# Fitting a nanobody to an ABM domain-containing protein

How can one binder complement a surface that mixes oily side chains, charges and exposed backbone? This site on an ABM domain-containing protein presents all three across its helices, strands and loops. Covering nonpolar groups is generally favorable, but polar groups stripped of water need new partners.

Target sequence: MPIARYWVVKTGGNEVTEDMVNVWKENFLDYAMQNGCLRGALVADDERIIAVSMWPDMAALEAVVESDHYSVIGEAVGASWGAGGIDLSEDIEFVCNGDVLAMMVPGGM

Starting nanobody (VHH): QVQLQESGGGLVQPGGSLRLSCAASGSTFGAFTMGWYRQPPGKQREWVATIQFDGSTKYADSVKGRFAISRDNAKNTVYLQMNDLKPEDTAVYYCNADGAFWYSWGQGTQVTVSS

All structures here are computed models, and the binding outcomes are predictions drawn from them, not measurements. Residues are numbered sequentially along each chain, without an antibody numbering scheme. Every mutation is in the binder, and each variant is compared with the parent sequence, the best design so far.

## 1. A31N

A31, in the binder's CDR1 loop, rests against target S89. With asparagine here, predicted affinity is about the same, so alanine stays. N31 forms a backbone-to-backbone hydrogen bond with target S89, bonds to the backbones of E90 and I92, and touches I92. The new bonds may only repay the cost of displacing water.

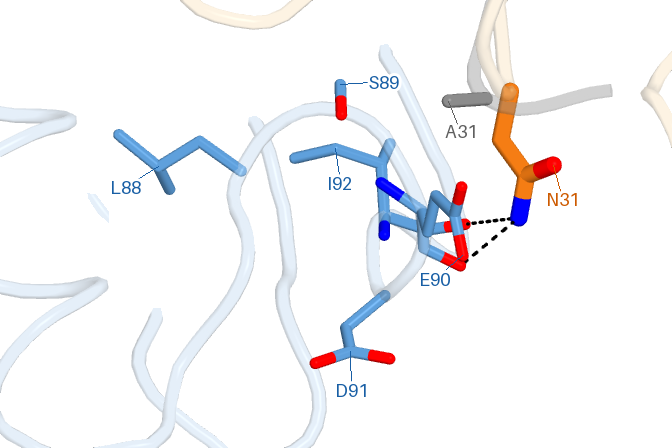
A31N beside target S89, E90 and I92, with the old side chain gray, the new one orange and target residues blue. Throughout, dashed lines are the polar contacts of just the one model drawn; the text goes by what most predictions agree on, which may be fewer bonds.

## 2. A31G

Glycine removes the methyl group of A31, the residue lying against target S89. The mutation is expected to make little difference and is not kept. G31 pairs its backbone with that of target S89, perhaps offsetting the lost packing.

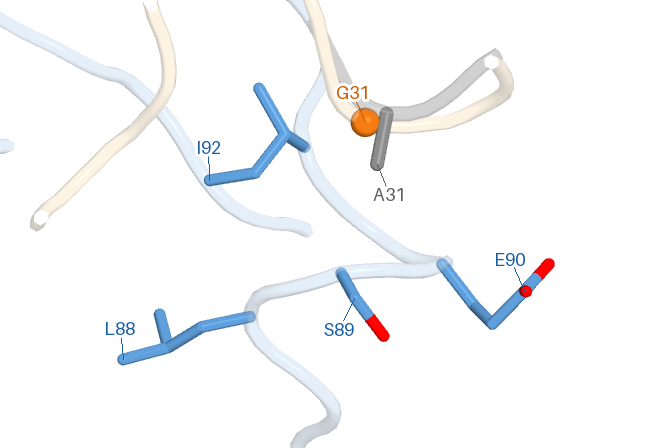
A31G near target L88, S89, E90 and I92.

## 3. A31K

The same alanine beside target S89 now becomes a long, positively charged lysine. Predicted affinity increases, and A31K enters the parent sequence. K31 hydrogen-bonds to the backbones of target S89 and E90 and lies against E90. Asparagine and glycine also bond to S89, so the advantage probably comes from lysine's length or its charge near an acidic loop.

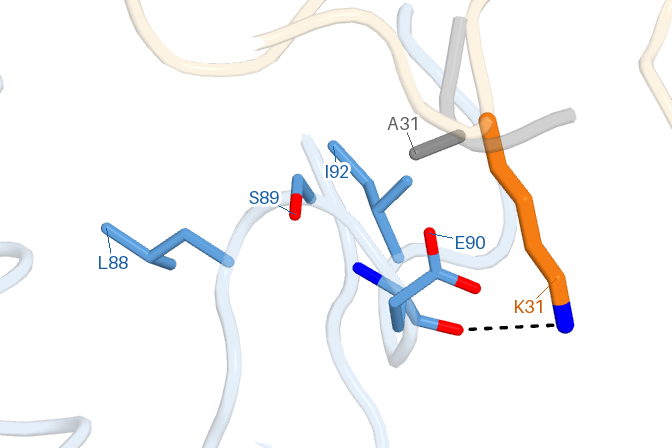
A31K with target L88, S89, E90 and I92.

## 4. T28K

Binder T28, in CDR1, only grazes target S89 in the current parent sequence. Lysine here is expected to help, and it is carried forward. K28 forms a salt bridge with E75 on a target helix, plausibly because it has the reach and charge that threonine lacks. Binder Q1, F32 and W102 also gain contacts with target E75, S89 and G74, respectively.

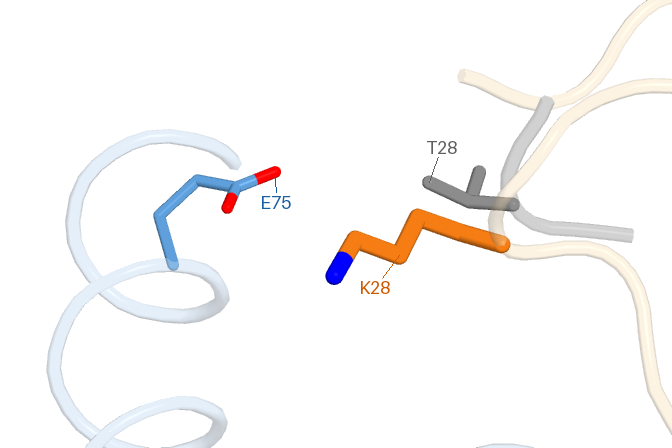
T28K and target E75.

## 5. K31A/A100P

Binder K31 contacts target S89 and E90, with the like charge of target K10 nearby. In CDR3, A100 touches target W7 and hydrogen-bonds through its backbone to R5, W7 and Y70. Replacing them with alanine and proline decreases predicted affinity, and the pair is dropped.

The binder shifts: A31 meets target I92 and V95, P100 rests on W7 and I92, and the salt bridge to target E75 disappears. Lost polar contacts may be responsible, but this comparison cannot separate the mutations.

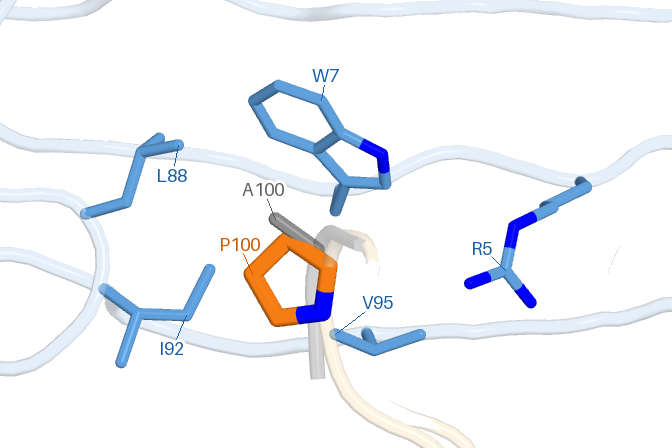
A100P among target R5, W7, L88, I92 and V95.

## 6. K28G

Glycine deletes the binder side chain that pairs with target E75. This is expected to hurt, so K28 remains. G28 only brushes target S89, and a second salt bridge, from binder R45 to target E66, is also lost. The result supports a useful role for lysine's charge pairing.

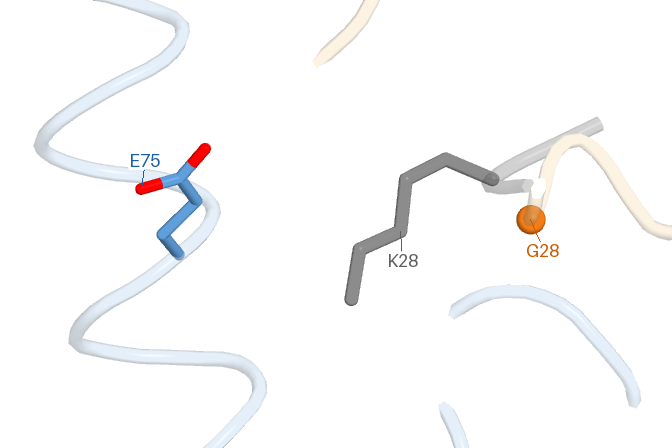
K28G shown with target E75.

## 7. D98N

In CDR3, D98 makes a salt bridge with target R5, touches V95 and hydrogen-bonds to N97. Asparagine has a similar shape but no charge. Predicted affinity decreases, and aspartate is retained. N98 still touches V95, but it makes only a hydrogen bond to R5 and none to N97, suggesting that the negative charge matters.

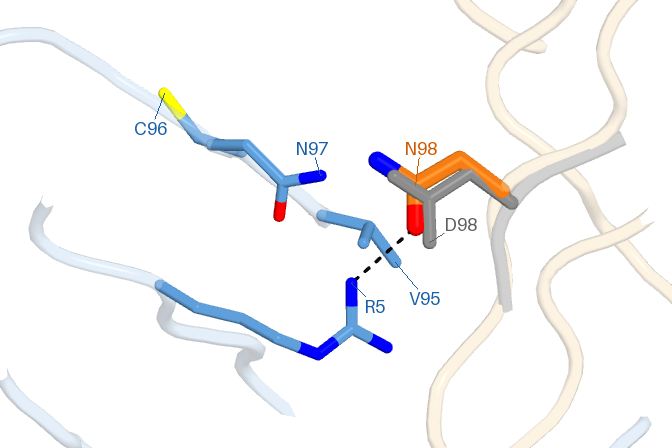
D98N beside target R5, V95, C96 and N97.

## 8. F29M/G99A

Binder F29 skims target S89 and E90, while the G99 backbone hydrogen-bonds to target R5. Together, methionine and alanine are expected to hurt, and neither is kept. The binder repositions, with M29 making no stable contact and A99 losing the R5 bond and only grazing target V95. An added methyl may strain CDR3, although the change at 29 could also be responsible.

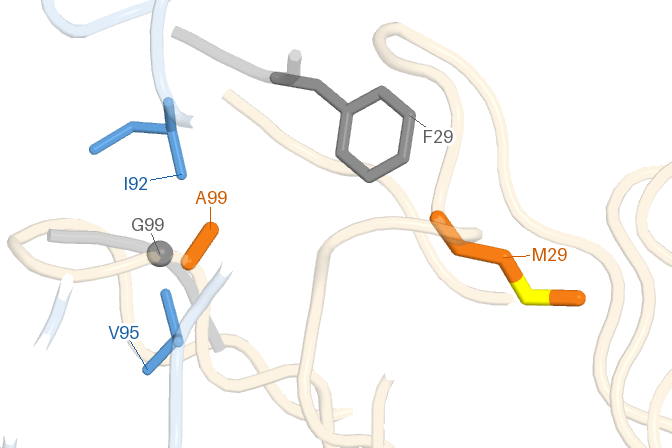
F29M/G99A with target I92 and V95.

## 9. F29Y

Tyrosine adds a hydroxyl to binder F29, which scarcely reaches target S89 and E90. The variant has decreased predicted affinity and is set aside. Y29 has no lasting target contact, and binder Q1, F32 and R45 lose interactions. Direct contacts explain little here; phenylalanine may instead support the shape of CDR1.

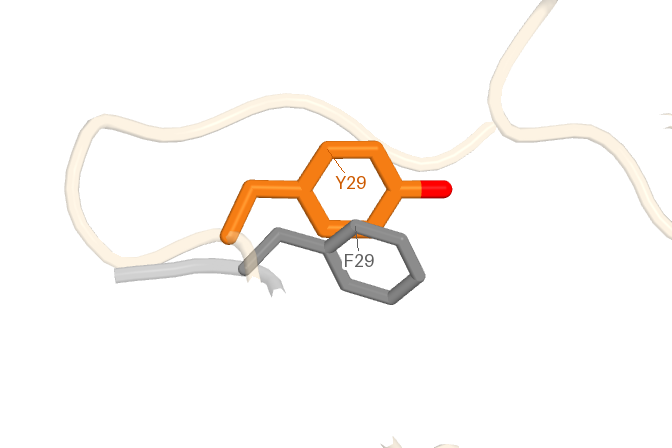
F29Y, with no target residue near enough to draw.

## 10. Y103R

CDR3 residue Y103 lies against target V65 and E66. Putting arginine there is expected to hurt, so tyrosine stays. R103 forms salt bridges with target E62 and E66 and still touches V65, but it also approaches the positive R5. The binder shifts and loses its salt bridge to target E75. Repulsion and rearrangement may outweigh the new charge pairs.

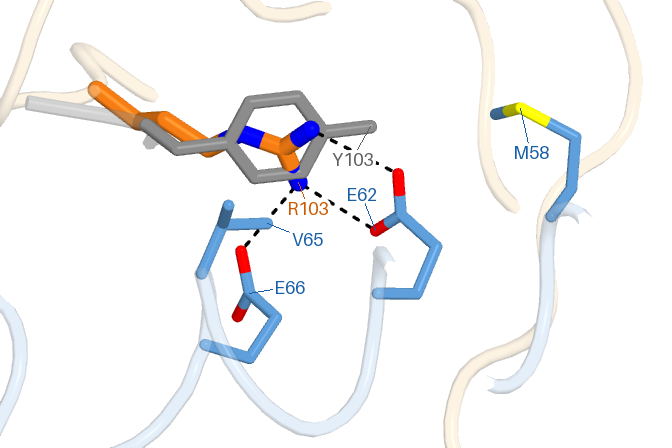
Y103R near target M58, E62, V65 and E66.

## 11. D98Y

A bulky tyrosine replaces binder D98, the partner of target R5, V95 and N97. Predicted affinity decreases sharply, and the parent sequence stands. The binder cannot be placed reliably, so its new contacts are unknown. Lost charge and crowding are both plausible causes.

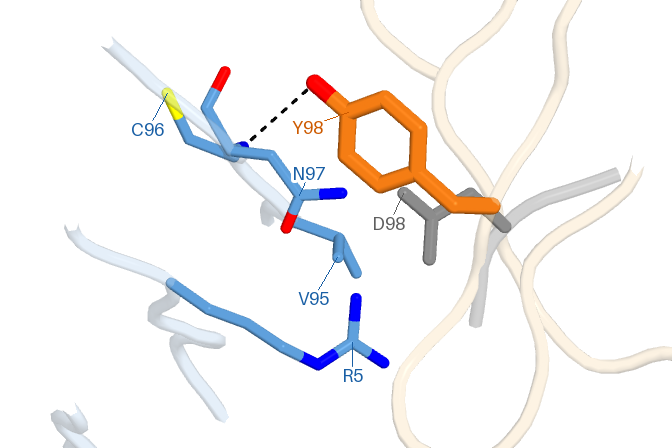
D98Y with target R5, V95, C96 and N97.

## 12. T33N

T33, in CDR1, hydrogen-bonds to the backbone of target V95. Asparagine is expected to hurt and is not adopted. N33 also bonds to that backbone, so the local contact does not explain the result. Elsewhere, binder Q1 and K28 release target E75, while Y103 gains contact with target E62.

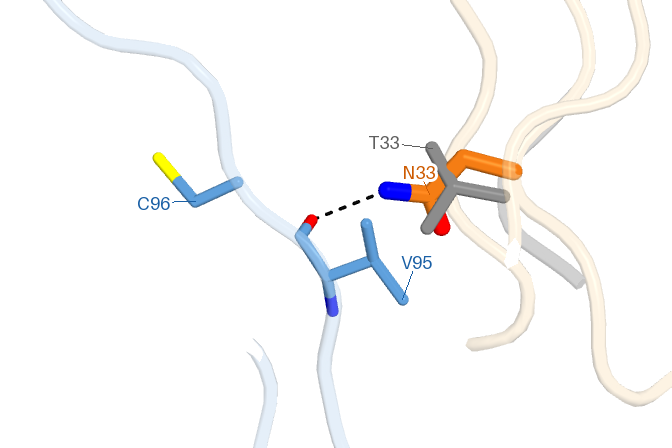
T33N beside target V95 and C96.

## 13. T33R/A100P

Binder T33 bonds to the target V95 backbone, and A100 uses its own backbone to bond to target R5, W7 and Y70. With arginine and proline in their places, predicted affinity increases. Both join the parent sequence.

Those hydrogen bonds give way to packing: R33 lies on target V95, P100 fits against W7, L88 and I92, and binder F32 also reaches I92. Fuller nonpolar contact may explain the gain. Neither mutation is tested alone, and proline's different outcome alongside K31A cautions against crediting just one.

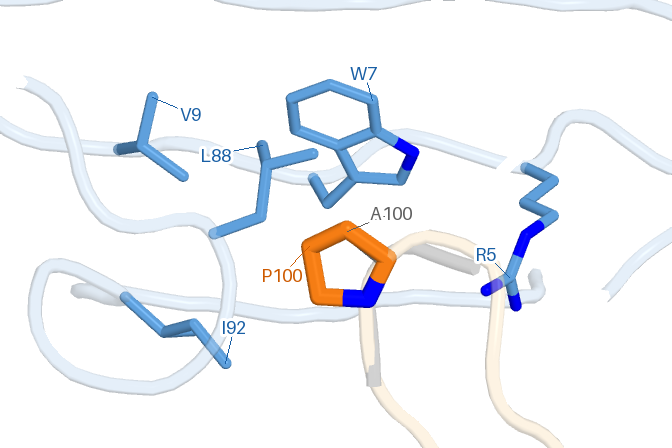
A100P among target R5, W7, V9, L88 and I92.

## 14. G30V

G30, in CDR1, makes only glancing contact with target S89 and E90. Branched valine is expected to hurt, and glycine stays. V30 finds no stable partner, while binder Q1 and K28 lose their hold on target E75. The loop may need a backbone shape that glycine adopts more easily.

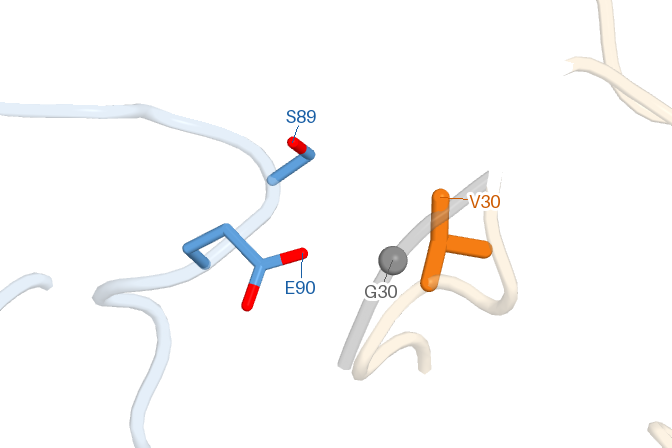
G30V near target S89 and E90.

## 15. F32L/F101Y

Binder F32 rests on target S89 and I92. Binder F101 sits in a largely hydrophobic pocket formed by target W7, F28, Y70, I73, G74, V77 and L88. With leucine and tyrosine substituted, predicted affinity decreases greatly, so both phenylalanines remain.

L32 makes no steady contact, and Y101 keeps its pocket neighbors except target F28. Lost packing or a buried hydroxyl could be costly, but their effects are not separated.

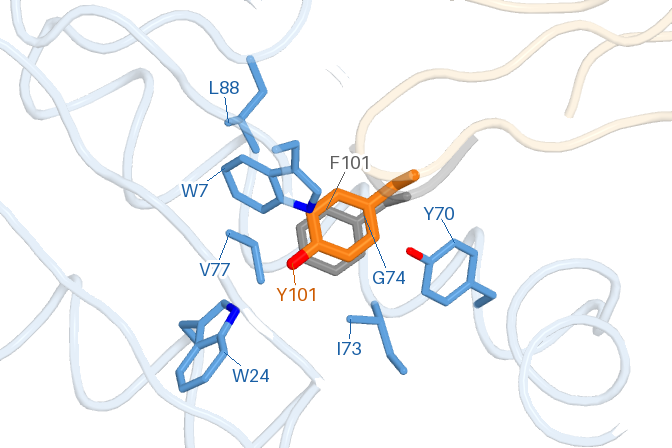
F101Y among target W7, W24, Y70, I73, G74, V77 and L88.

## 16. W102F

In CDR3, W102 covers target G74 and L88. The smaller phenylalanine leaves predicted affinity essentially unchanged, and the parent sequence keeps tryptophan. F102 only brushes target R5 and Y70, and the bonds to target E75 are lost. New hydrogen bonds from binder K31 and Y103 to target E90 and E62 may compensate.

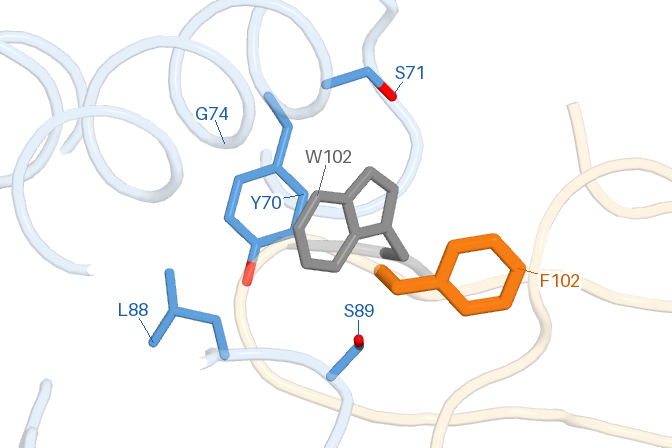
W102F with target Y70, S71, G74, L88 and S89.

## 17. G30S

Serine puts a small polar side chain on binder G30, at the fringe of target S89 and E90. Predicted affinity decreases, and the mutation is dropped. S30 has no persistent contact, and binder K28 loses its bonds to target E75 and S89. As with valine, the likely cost is glycine's conformational freedom.

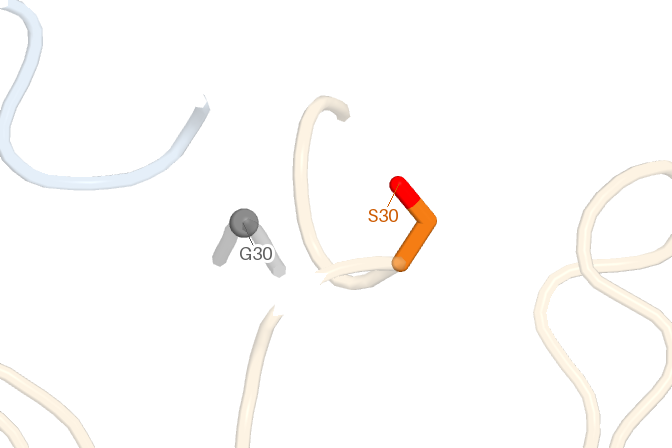
G30S, with the old binder overlaid on the new pose and no target residue close enough to draw.

## 18. D98H

Histidine brings a mostly neutral ring to binder position 98, where aspartate engages target R5, V95 and N97. It is expected to hurt severely, so D98 stays. The model gives no trustworthy arrangement of the complex. Both ring substitutions fare far worse while asparagine is less damaging, suggesting that size matters along with charge.

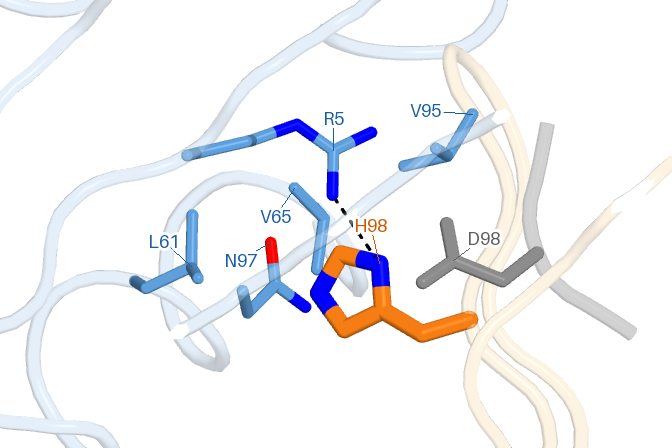
D98H with target R5, L61, V65, V95 and N97.

## 19. R33F

Binder R33, lying against target V95, becomes phenylalanine. A large decrease in predicted affinity follows, and arginine is retained. F33 touches both target F94 and V95, but binder Q1 and K28 lose their bonds to the target. A rigid ring may fit this strand only at the expense of contacts elsewhere.

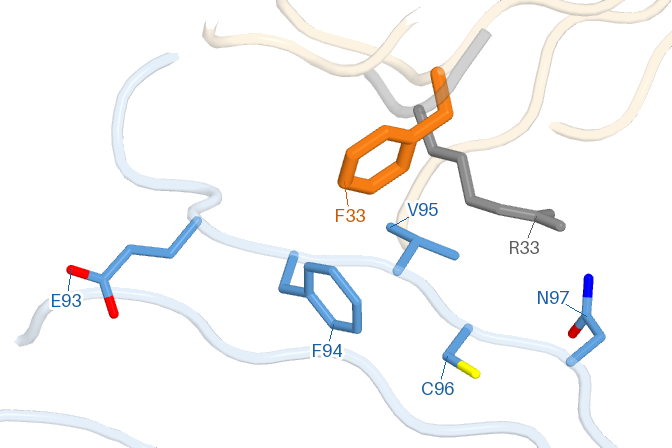
R33F alongside target E93, F94, V95, C96 and N97.

## What this target wants from a binder

The best design is variant 13, which carries T28K/A31K/T33R/A100P. Its predicted affinity is far higher than that of the starting nanobody, and its interface is modeled with moderate confidence.

Final sequence: QVQLQESGGGLVQPGGSLRLSCAASGSKFGKFRMGWYRQPPGKQREWVATIQFDGSTKYADSVKGRFAISRDNAKNTVYLQMNDLKPEDTAVYYCNADGPFWYSWGQGTQVTVSS

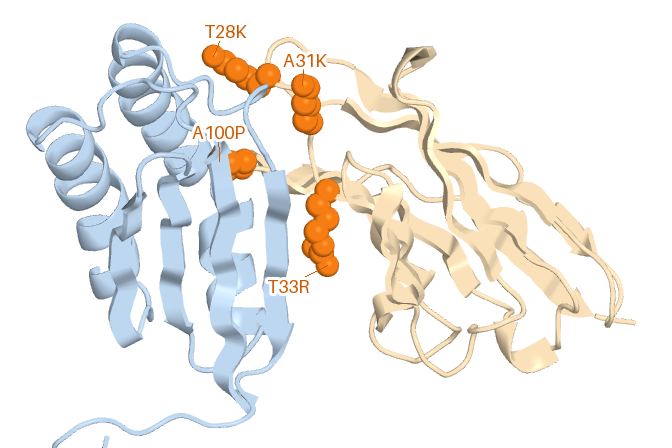
The final complex, with the target pale blue, the binder pale orange and the side chains of T28K/A31K/T33R/A100P as orange spheres.

In CDR3, the predictions favor a small acidic residue at 98 facing target R5, and phenylalanine at 101 in the hydrophobic pocket, although 101 is never changed alone. Proline at 100 and arginine at 33 are favored as a pair, covering target W7, L88, I92 and V95. Tyrosine suits 103, while 102 accepts either tryptophan or phenylalanine.

In CDR1, the predictions favor lysines at 28 and 31, near target E75 and E90. Binder F29 and G30 appear worth keeping despite their slight contact, as do F32 and G99 on the weaker evidence of paired mutations. The changes to avoid, according to the models, are neutral or bulky residues at 98, side chains at 30, asparagine or phenylalanine at 33, and arginine at 103, close to target R5.